The starting design was a nanobody directed at a bacterial Na+/phosphate symporter, and it had no well-defined position on that target. All structures and outcomes described here were computed, with binding effects judged from a modelled interface rather than measured.

Target sequence: MSVLRELKTSLLDWEARVVLESLSREIQRLKDIAENSTDEDEAADAGNDCLEVVGLKERLETEAASVFGDQIKDFSRDEV

Starting nanobody: QVQLQESGGGLVQAGGSLRLSCKASGIIFDLYSMTWYRQAPGKERELVALILPSGATFTVDSVKGRFTISRDNVQNTVYLEMNNLKPEDTAVYYCNAKDSETKRRYWGQGTQVTVSS

Predicted structure:
Amino acid sequence: MSVLRELKTSLLDWEARVVLESLSREIQRLKDIAENSTDEDEAADAGNDCLEVVGLKERLETEAASVFGDQIKDFSRDEV
Amino acid sequence: QVQLQESGGGLVQAGGSLRLSCKASGIIFDLYSMTWYRQAPGKERELVALILPSGATFTVDSVKGRFTISRDNVQNTVYLEMNNLKPEDTAVYYCNAKDSETKRRYWGQGTQVTVSS
């Protein structure tokens, strides 16, 4: 029987940006599969996963904004 | 016995609206992700929208802003509200429920939506 466990860690500003950008790309990848897959199970599973990742990204954005300010939500990867 | 029954289809002119319903029995409805698919003549069945037990929804881009999926856990019913209908929305619309434990999918028999120009 598995028990839900949580990871606690700290992220610097740039690390949070990388994670948020990566989640955005994963959301788009899952959305494309949901839209275009001819495998009904794959399409539905991707849509489900997409919603879960959207929820994760929104939670992390809220936490990051509380620390770094709302501009973290608009941060561009190209600012490196 | 799991049973999904779609209703609300019909013939409508372009720009019109329909509301599809899918009533479920034989499942613990609150625990299921519910999905609407459609199949146009000569095409493969495609995902239209899905709704999680949490109420979170996903809707494909081709119908986003026009179609809304919702659920009523008291009535064990999932809905698809379709607005600004276009001829390309013509299809048989199917309701689907997925059992998270067994991974089995249950299908309704479908309801025809026909949008005339």

Residues are numbered sequentially along each chain, without an antibody numbering scheme. Each candidate was built on the baseline, the best design up to that point, and compared with it.

The first candidate, L52E/F58V, changed two hydrophobic residues in the nanobody's CDR2, neither of which had contacts that could be assigned. It was a poorer predicted binder. Its placement remained uncertain, leaving no structural explanation.

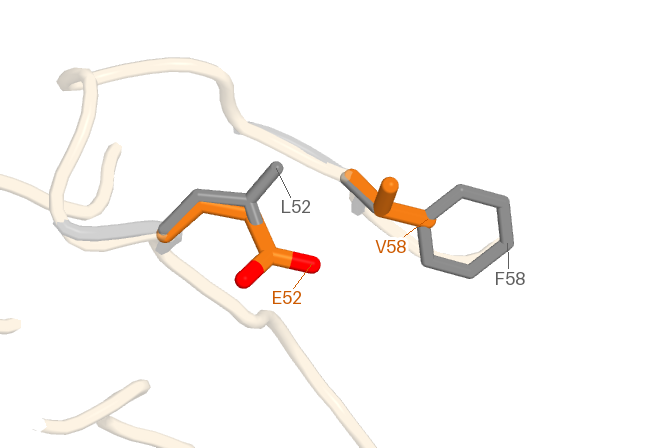
L52E/F58V, with the old binder laid onto the new pose and no target residue near enough to draw; in close-ups, old side chains are gray, new ones orange and target residues blue. The close-ups each come from a single predicted structure, whose polar contacts are dashed; only those that persist from model to model count as bonds in the text.

L52Y/F58S replaced the same two residues, still without known partners, with tyrosine and serine. Predicted affinity was again lower, and no clear binding mode emerged. Both candidates had given up F58, but neither separated that loss from the change at position 52.

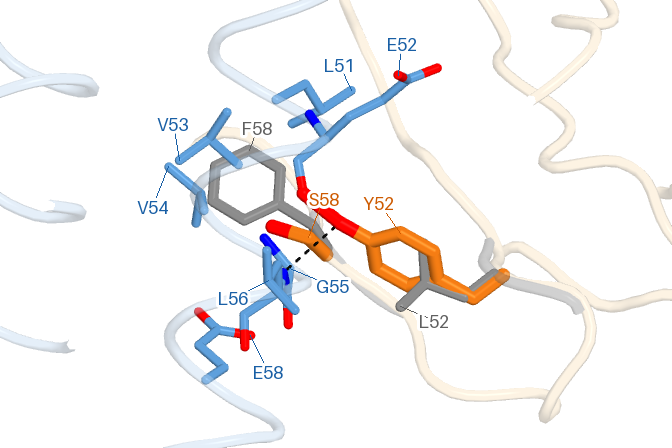
L52Y/F58S, with the old binder laid onto the new pose, near target L51, E52, G55 and E58.

T57M/R105L put hydrophobic side chains in place of a CDR2 threonine and a CDR3 arginine, whose contacts were likewise undefined. The pair was predicted to destabilize the complex. With no reliable pose the cause was unclear, although removing a positive charge may be unhelpful against so acidic a target.

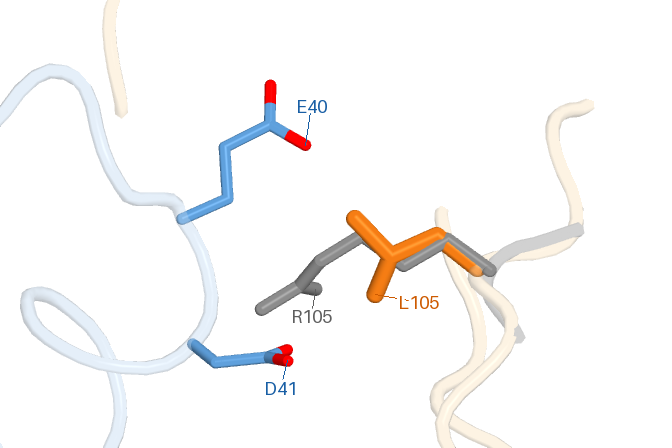
R105L, with the old binder laid onto the new pose, beside target E40 and D41.

L52H/S100R paired a CDR2 replacement with one in CDR3, again at positions with no established contacts. This candidate was a better predicted binder and became the baseline. The nanobody now took up a defined position on a largely helical surface. Its H52 lay against target N48 and E52 and hydrogen-bonded to the latter, while R100 rested on target N48 and formed salt bridges with D49 and E52. Both side chains could offer hydrogen bonds to carboxylates, which probably helped anchor the pose, though their separate contributions were unknown.

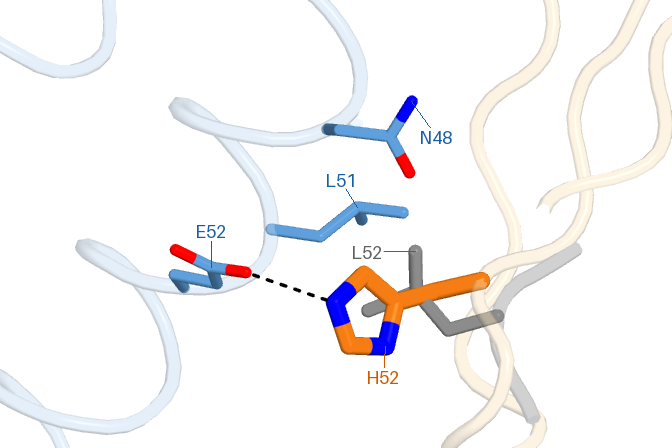
L52H beside target N48, L51 and E52.

S33G/R100K altered that arginine, with its links to target N48, D49 and E52, and a CDR1 serine that hydrogen-bonded to target N48. Predicted affinity fell. G33 had no lasting contact, and K100 retained only the bridge to target E52. Binder H52 also left target N48, although it and binder L50 gained contact with target L51. Lysine kept the charge but lacked arginine's broad guanidinium group, which can span neighboring carboxylates. That difference, the missing serine hydroxyl or both may have been responsible.

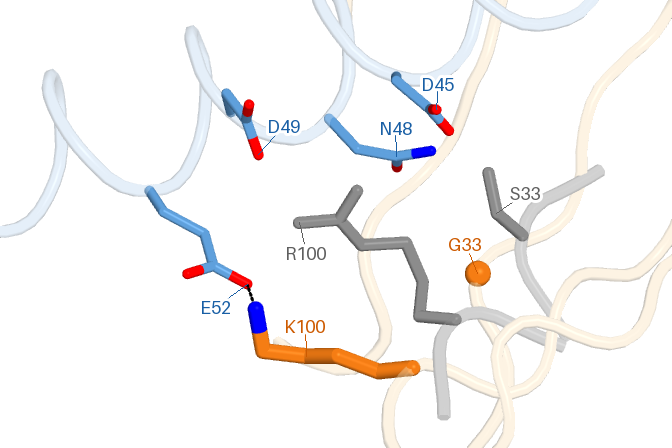
S33G/R100K with target D45, N48, D49 and E52.

In F58Q/R100W, the same salt-bridging arginine was exchanged along with a phenylalanine that lay across target K31, A34, E35, L51 and V80. The result was a much poorer predicted binder, with no dependable pose. Tryptophan could not pair with the acids, and glutamine offered less nonpolar surface than the ring it replaced, so two separate footholds may have gone together.

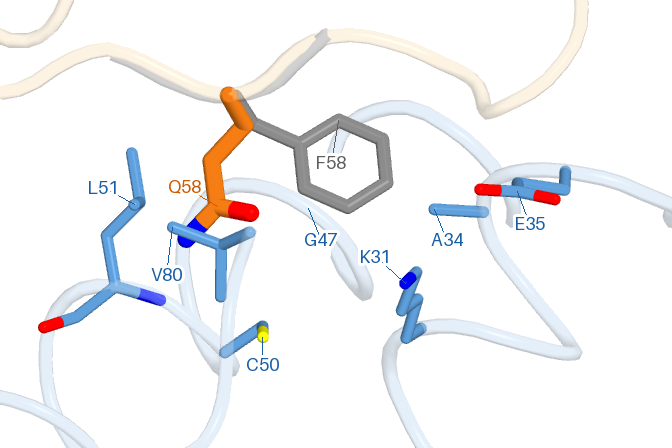
F58Q, with the variant laid onto the earlier pose, near target K31, A34, E35, L51 and V80.

S54N/K98R changed a CDR2 serine with no persistent target contact and a CDR3 lysine that formed salt bridges with target D41 and D45. The replacements were predicted to stabilize the complex, and both were carried forward. R98 preserved the bridges and also packed against target D41, while binder K103 gained a bridge to target D45. Because N54 remained out of contact, the arginine's larger charged surface was the likelier explanation, though it was not tested alone.

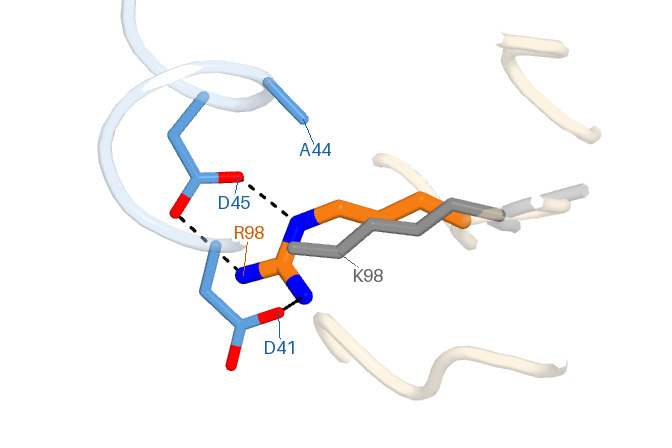
K98R among target D41, A44 and D45.

L50S/K103R replaced that lysine, newly paired with target D45, and a CDR2 leucine seated on target A44, G47 and N48. Predicted affinity dropped sharply, and the nanobody could no longer be placed reliably. Alanine and glycine leave a shallow patch on a helix that a bulky nonpolar side chain can cover. Serine was probably too small and polar for this, although a cost from K103R could not be excluded.

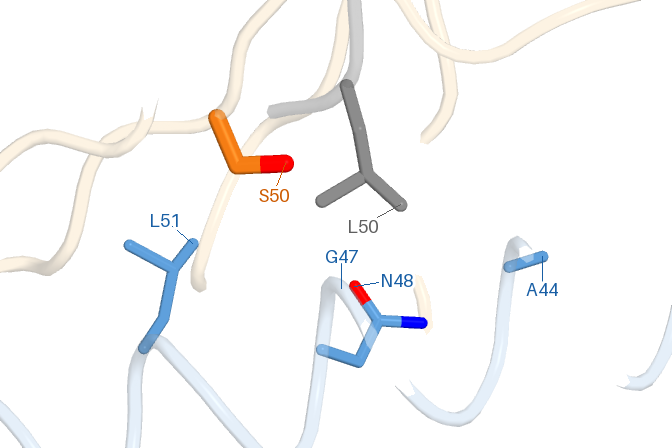
L50S beside target A44, G47, N48 and L51.

N54S/A56G restored serine at the noncontacting position 54 and removed the methyl group of A56, which rested on target L51. This candidate was predicted to destabilize the complex greatly. G56 only grazed target L51, S54 made no regular contact, and binder K103 lost its bridge to target D45. These modest changes did not fully explain so large an effect. Glycine may also have made CDR2 more flexible.

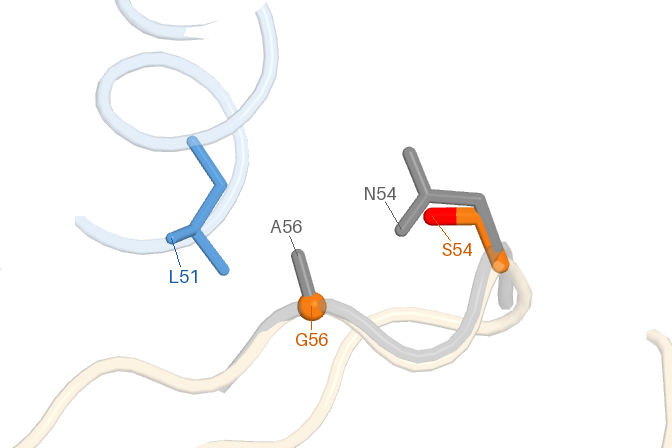
N54S/A56G near target L51.

L50N/R105H changed the leucine covering target A44, G47 and N48, together with an arginine that packed against target D41 and formed a salt bridge with it. It was a far poorer predicted binder and had no settled orientation. Asparagine is close to leucine in size but polar, and histidine is mostly uncharged at neutral pH. The candidate had therefore probably surrendered both a nonpolar contact and an ion pair.

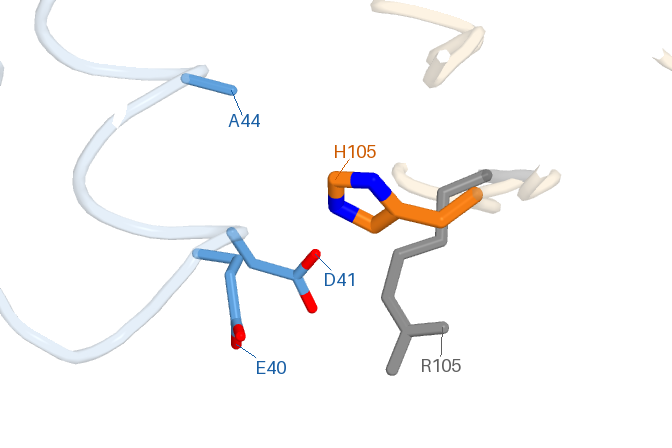
R105H, with the variant laid onto the earlier pose, near target E40, D41 and A44.

L50R/T57L again replaced the leucine over target A44, G47 and N48, this time with a change to a threonine that only brushed target L51 and V80. Predicted affinity was much lower, and the pose became uncertain. Although the target was acidic overall, the patch under position 50 was uncharged, so an arginine there might have been buried without a partner. The share due to T57L was unknown.

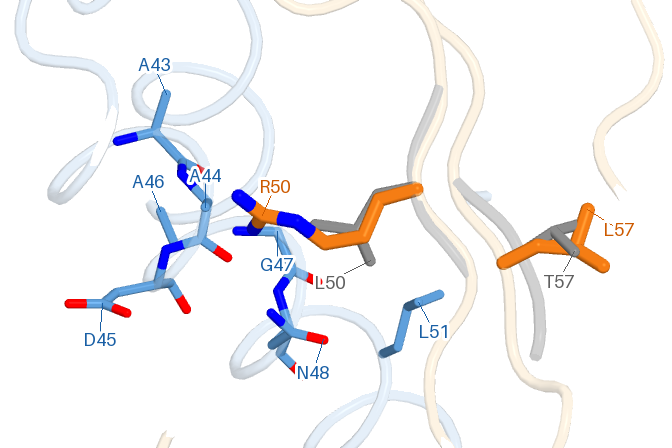
L50R/T57L, with the variant laid onto the earlier pose, near target A44, G47, N48 and L51.

T35V/R105K combined a replacement in CDR1, at a threonine without steady target contact, with one at the arginine that leaned on and paired with target D41. Predicted affinity rose, making this the new baseline. K105 kept the salt bridge without the packing, and V35 stayed clear of the target. Elsewhere, binder E44 met target T38, and binder L47 and R98 settled against target A44, while R98 and K103 lost their bridges to target D45. A small shift toward closer packing may have been the benefit, but the contacts did not show which replacement caused it.

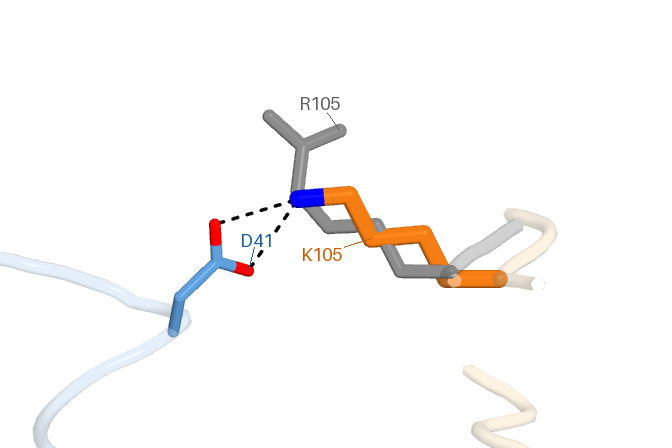
R105K beside target D41.

L50Q/R100V changed the leucine on target A44, G47 and N48 and the arginine that touched target N48 and bridged D49 and E52. The pair was predicted to destabilize the complex severely. Q50 lay on target G47 and hydrogen-bonded to N48 and the backbone of A44, but V100 scarcely reached target N48 and E52. Binder R45, H52 and R98 gained contacts with target E40, L51 and D45, respectively. These additions apparently could not make up for the missing leucine and the arginine's salt bridges.

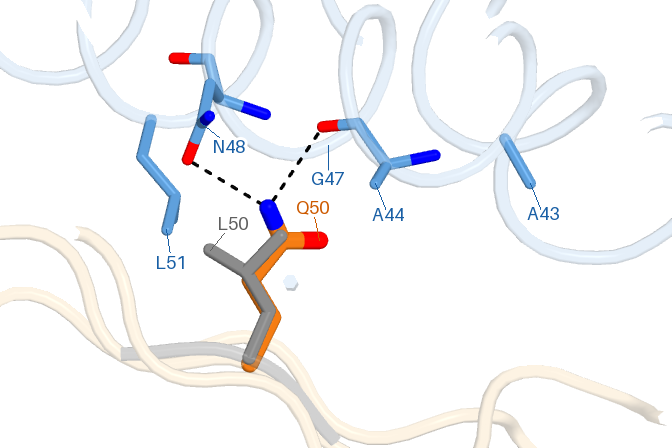
L50Q with target A43, A44, G47, N48 and L51.

I28A/G55D replaced a CDR1 isoleucine and a CDR2 glycine, neither in sustained contact with the target. Predicted affinity was essentially unchanged, and the baseline was retained. The new residues also stayed off the interface, and binder R45 picked up contact with target E40. Even an added negative charge seemed tolerable where it did not meet the target.

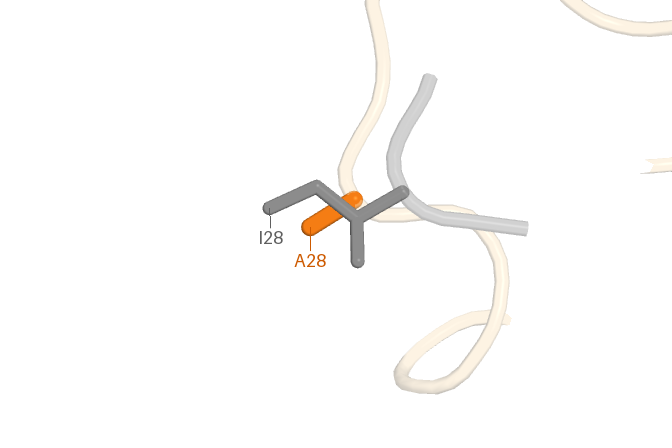
I28A, with no target residue close enough to draw.

F58V/R98E exchanged the ring lying on target K31, A34, E35 and L51 and the arginine that packed on target D41 and A44 and paired with D41. This was a much poorer predicted binder, for which no pose could be trusted. Valine probably covered too little of the phenylalanine's broad footprint, while glutamate would have brought negative charge to an already acidic patch.

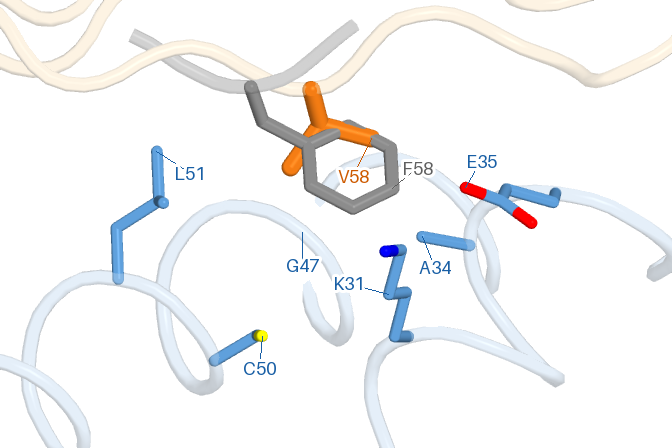
F58V near target K31, A34, E35 and L51.

S33P/R98E made the same charge reversal at the arginine contacting target D41 and A44, and replaced the serine hydrogen-bonded to target N48. Predicted affinity was far lower. P33 touched target N48 but could not donate a hydrogen bond, and E98 sat close to the like-charged target D45. Binder R45, K103 and K105 gained contacts with target E40, D45 and D41, respectively. Repulsion at position 98 would fit both candidates carrying R98E, although each had a second plausible liability.

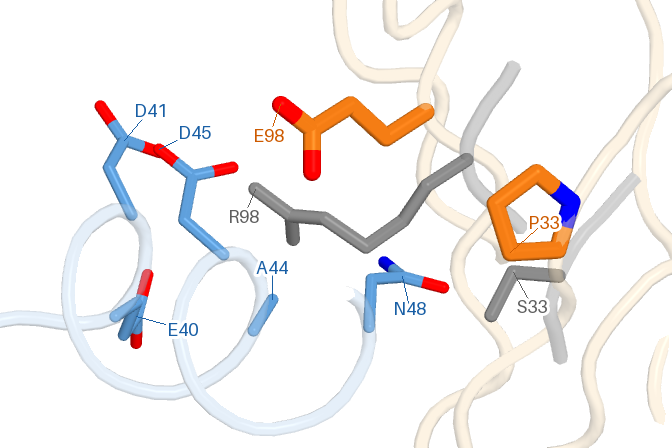
S33P/R98E with target E40, D41, A44, D45 and N48.

S33E/L50M changed two residues that shared target N48, the serine through its hydrogen bond and the leucine through packing that extended to target A44 and G47. The complex was predicted to be strongly destabilized. M50 kept the leucine's partners, but E33 made only glancing contact with target A44 and N48. Binder H52 lost its hold on target E52, and A56 left target L51, while binder R45, F58 and K105 gained packing on target E40, G47 and D41, respectively. A larger, acidic residue at position 33 may have displaced CDR2, though methionine could also have contributed.

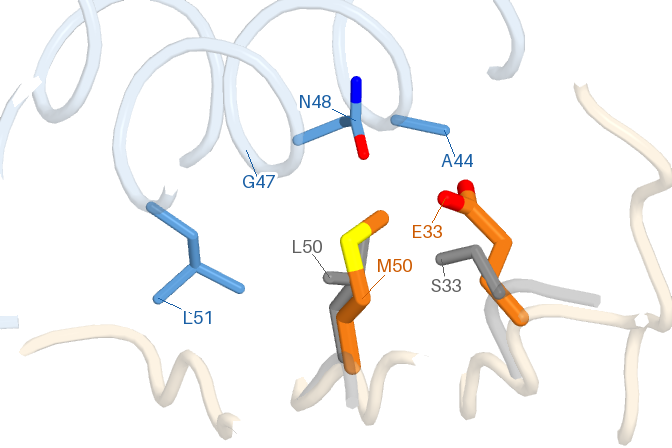
S33E/L50M with target A44, G47, N48 and L51.

The best design overall thus carried T35V/L52H/S54N/K98R/R100K's parent arginine S100R/R105K, that is, T35V/L52H/S54N/K98R/S100R/R105K relative to the start. It was a far better predicted binder than the starting nanobody, with an interface modelled at moderate confidence.

Final nanobody: QVQLQESGGGLVQAGGSLRLSCKASGIIFDLYSMVWYRQAPGKERELVALIHPNGATFTVDSVKGRFTISRDNVQNTVYLEMNNLKPEDTAVYYCNARDRETKRKYWGQGTQVTVSS

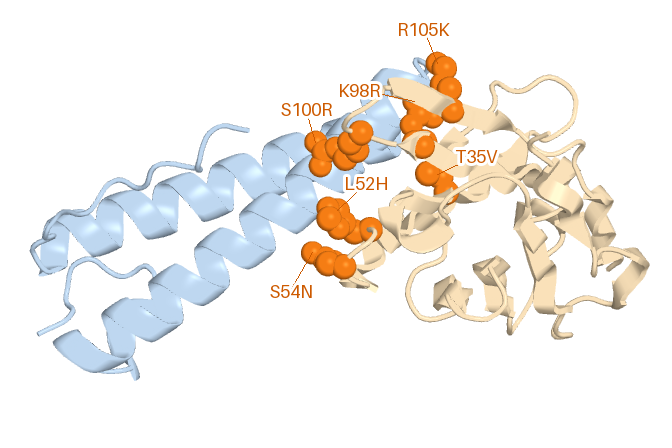
The whole final complex, with the target in pale blue, the binder in pale orange and side chains that differ from the start as orange spheres.

On this target, the predictions favored positive charge in CDR3 facing the acidic residues: arginine at binder position 100 for target D49 and E52, and arginine at 98 with lysine at 105 for target D41. They favored small or compact hydrogen-bonding groups alongside, with binder S33 meeting target N48 and binder H52 meeting target E52. In CDR2 they favored nonpolar coverage, with L50 over target A44, G47 and N48, A56 on target L51, and F58 across target K31, A34, E35 and L51. Untested framework residues completed the interface, including binder Y37, R45 and W107 around target E40 and binder L47 on target A43 and A44.

Because replacements came in pairs, these preferences remained inferences. The predictions argued against an acid at binder position 98, a polar or charged residue at 50, glycine at 56, and the loss of S33, F58 or R100. Charge appeared useful where it met an opposite charge, while the small, uncharged residues of the target helix were best covered by a nonpolar side chain.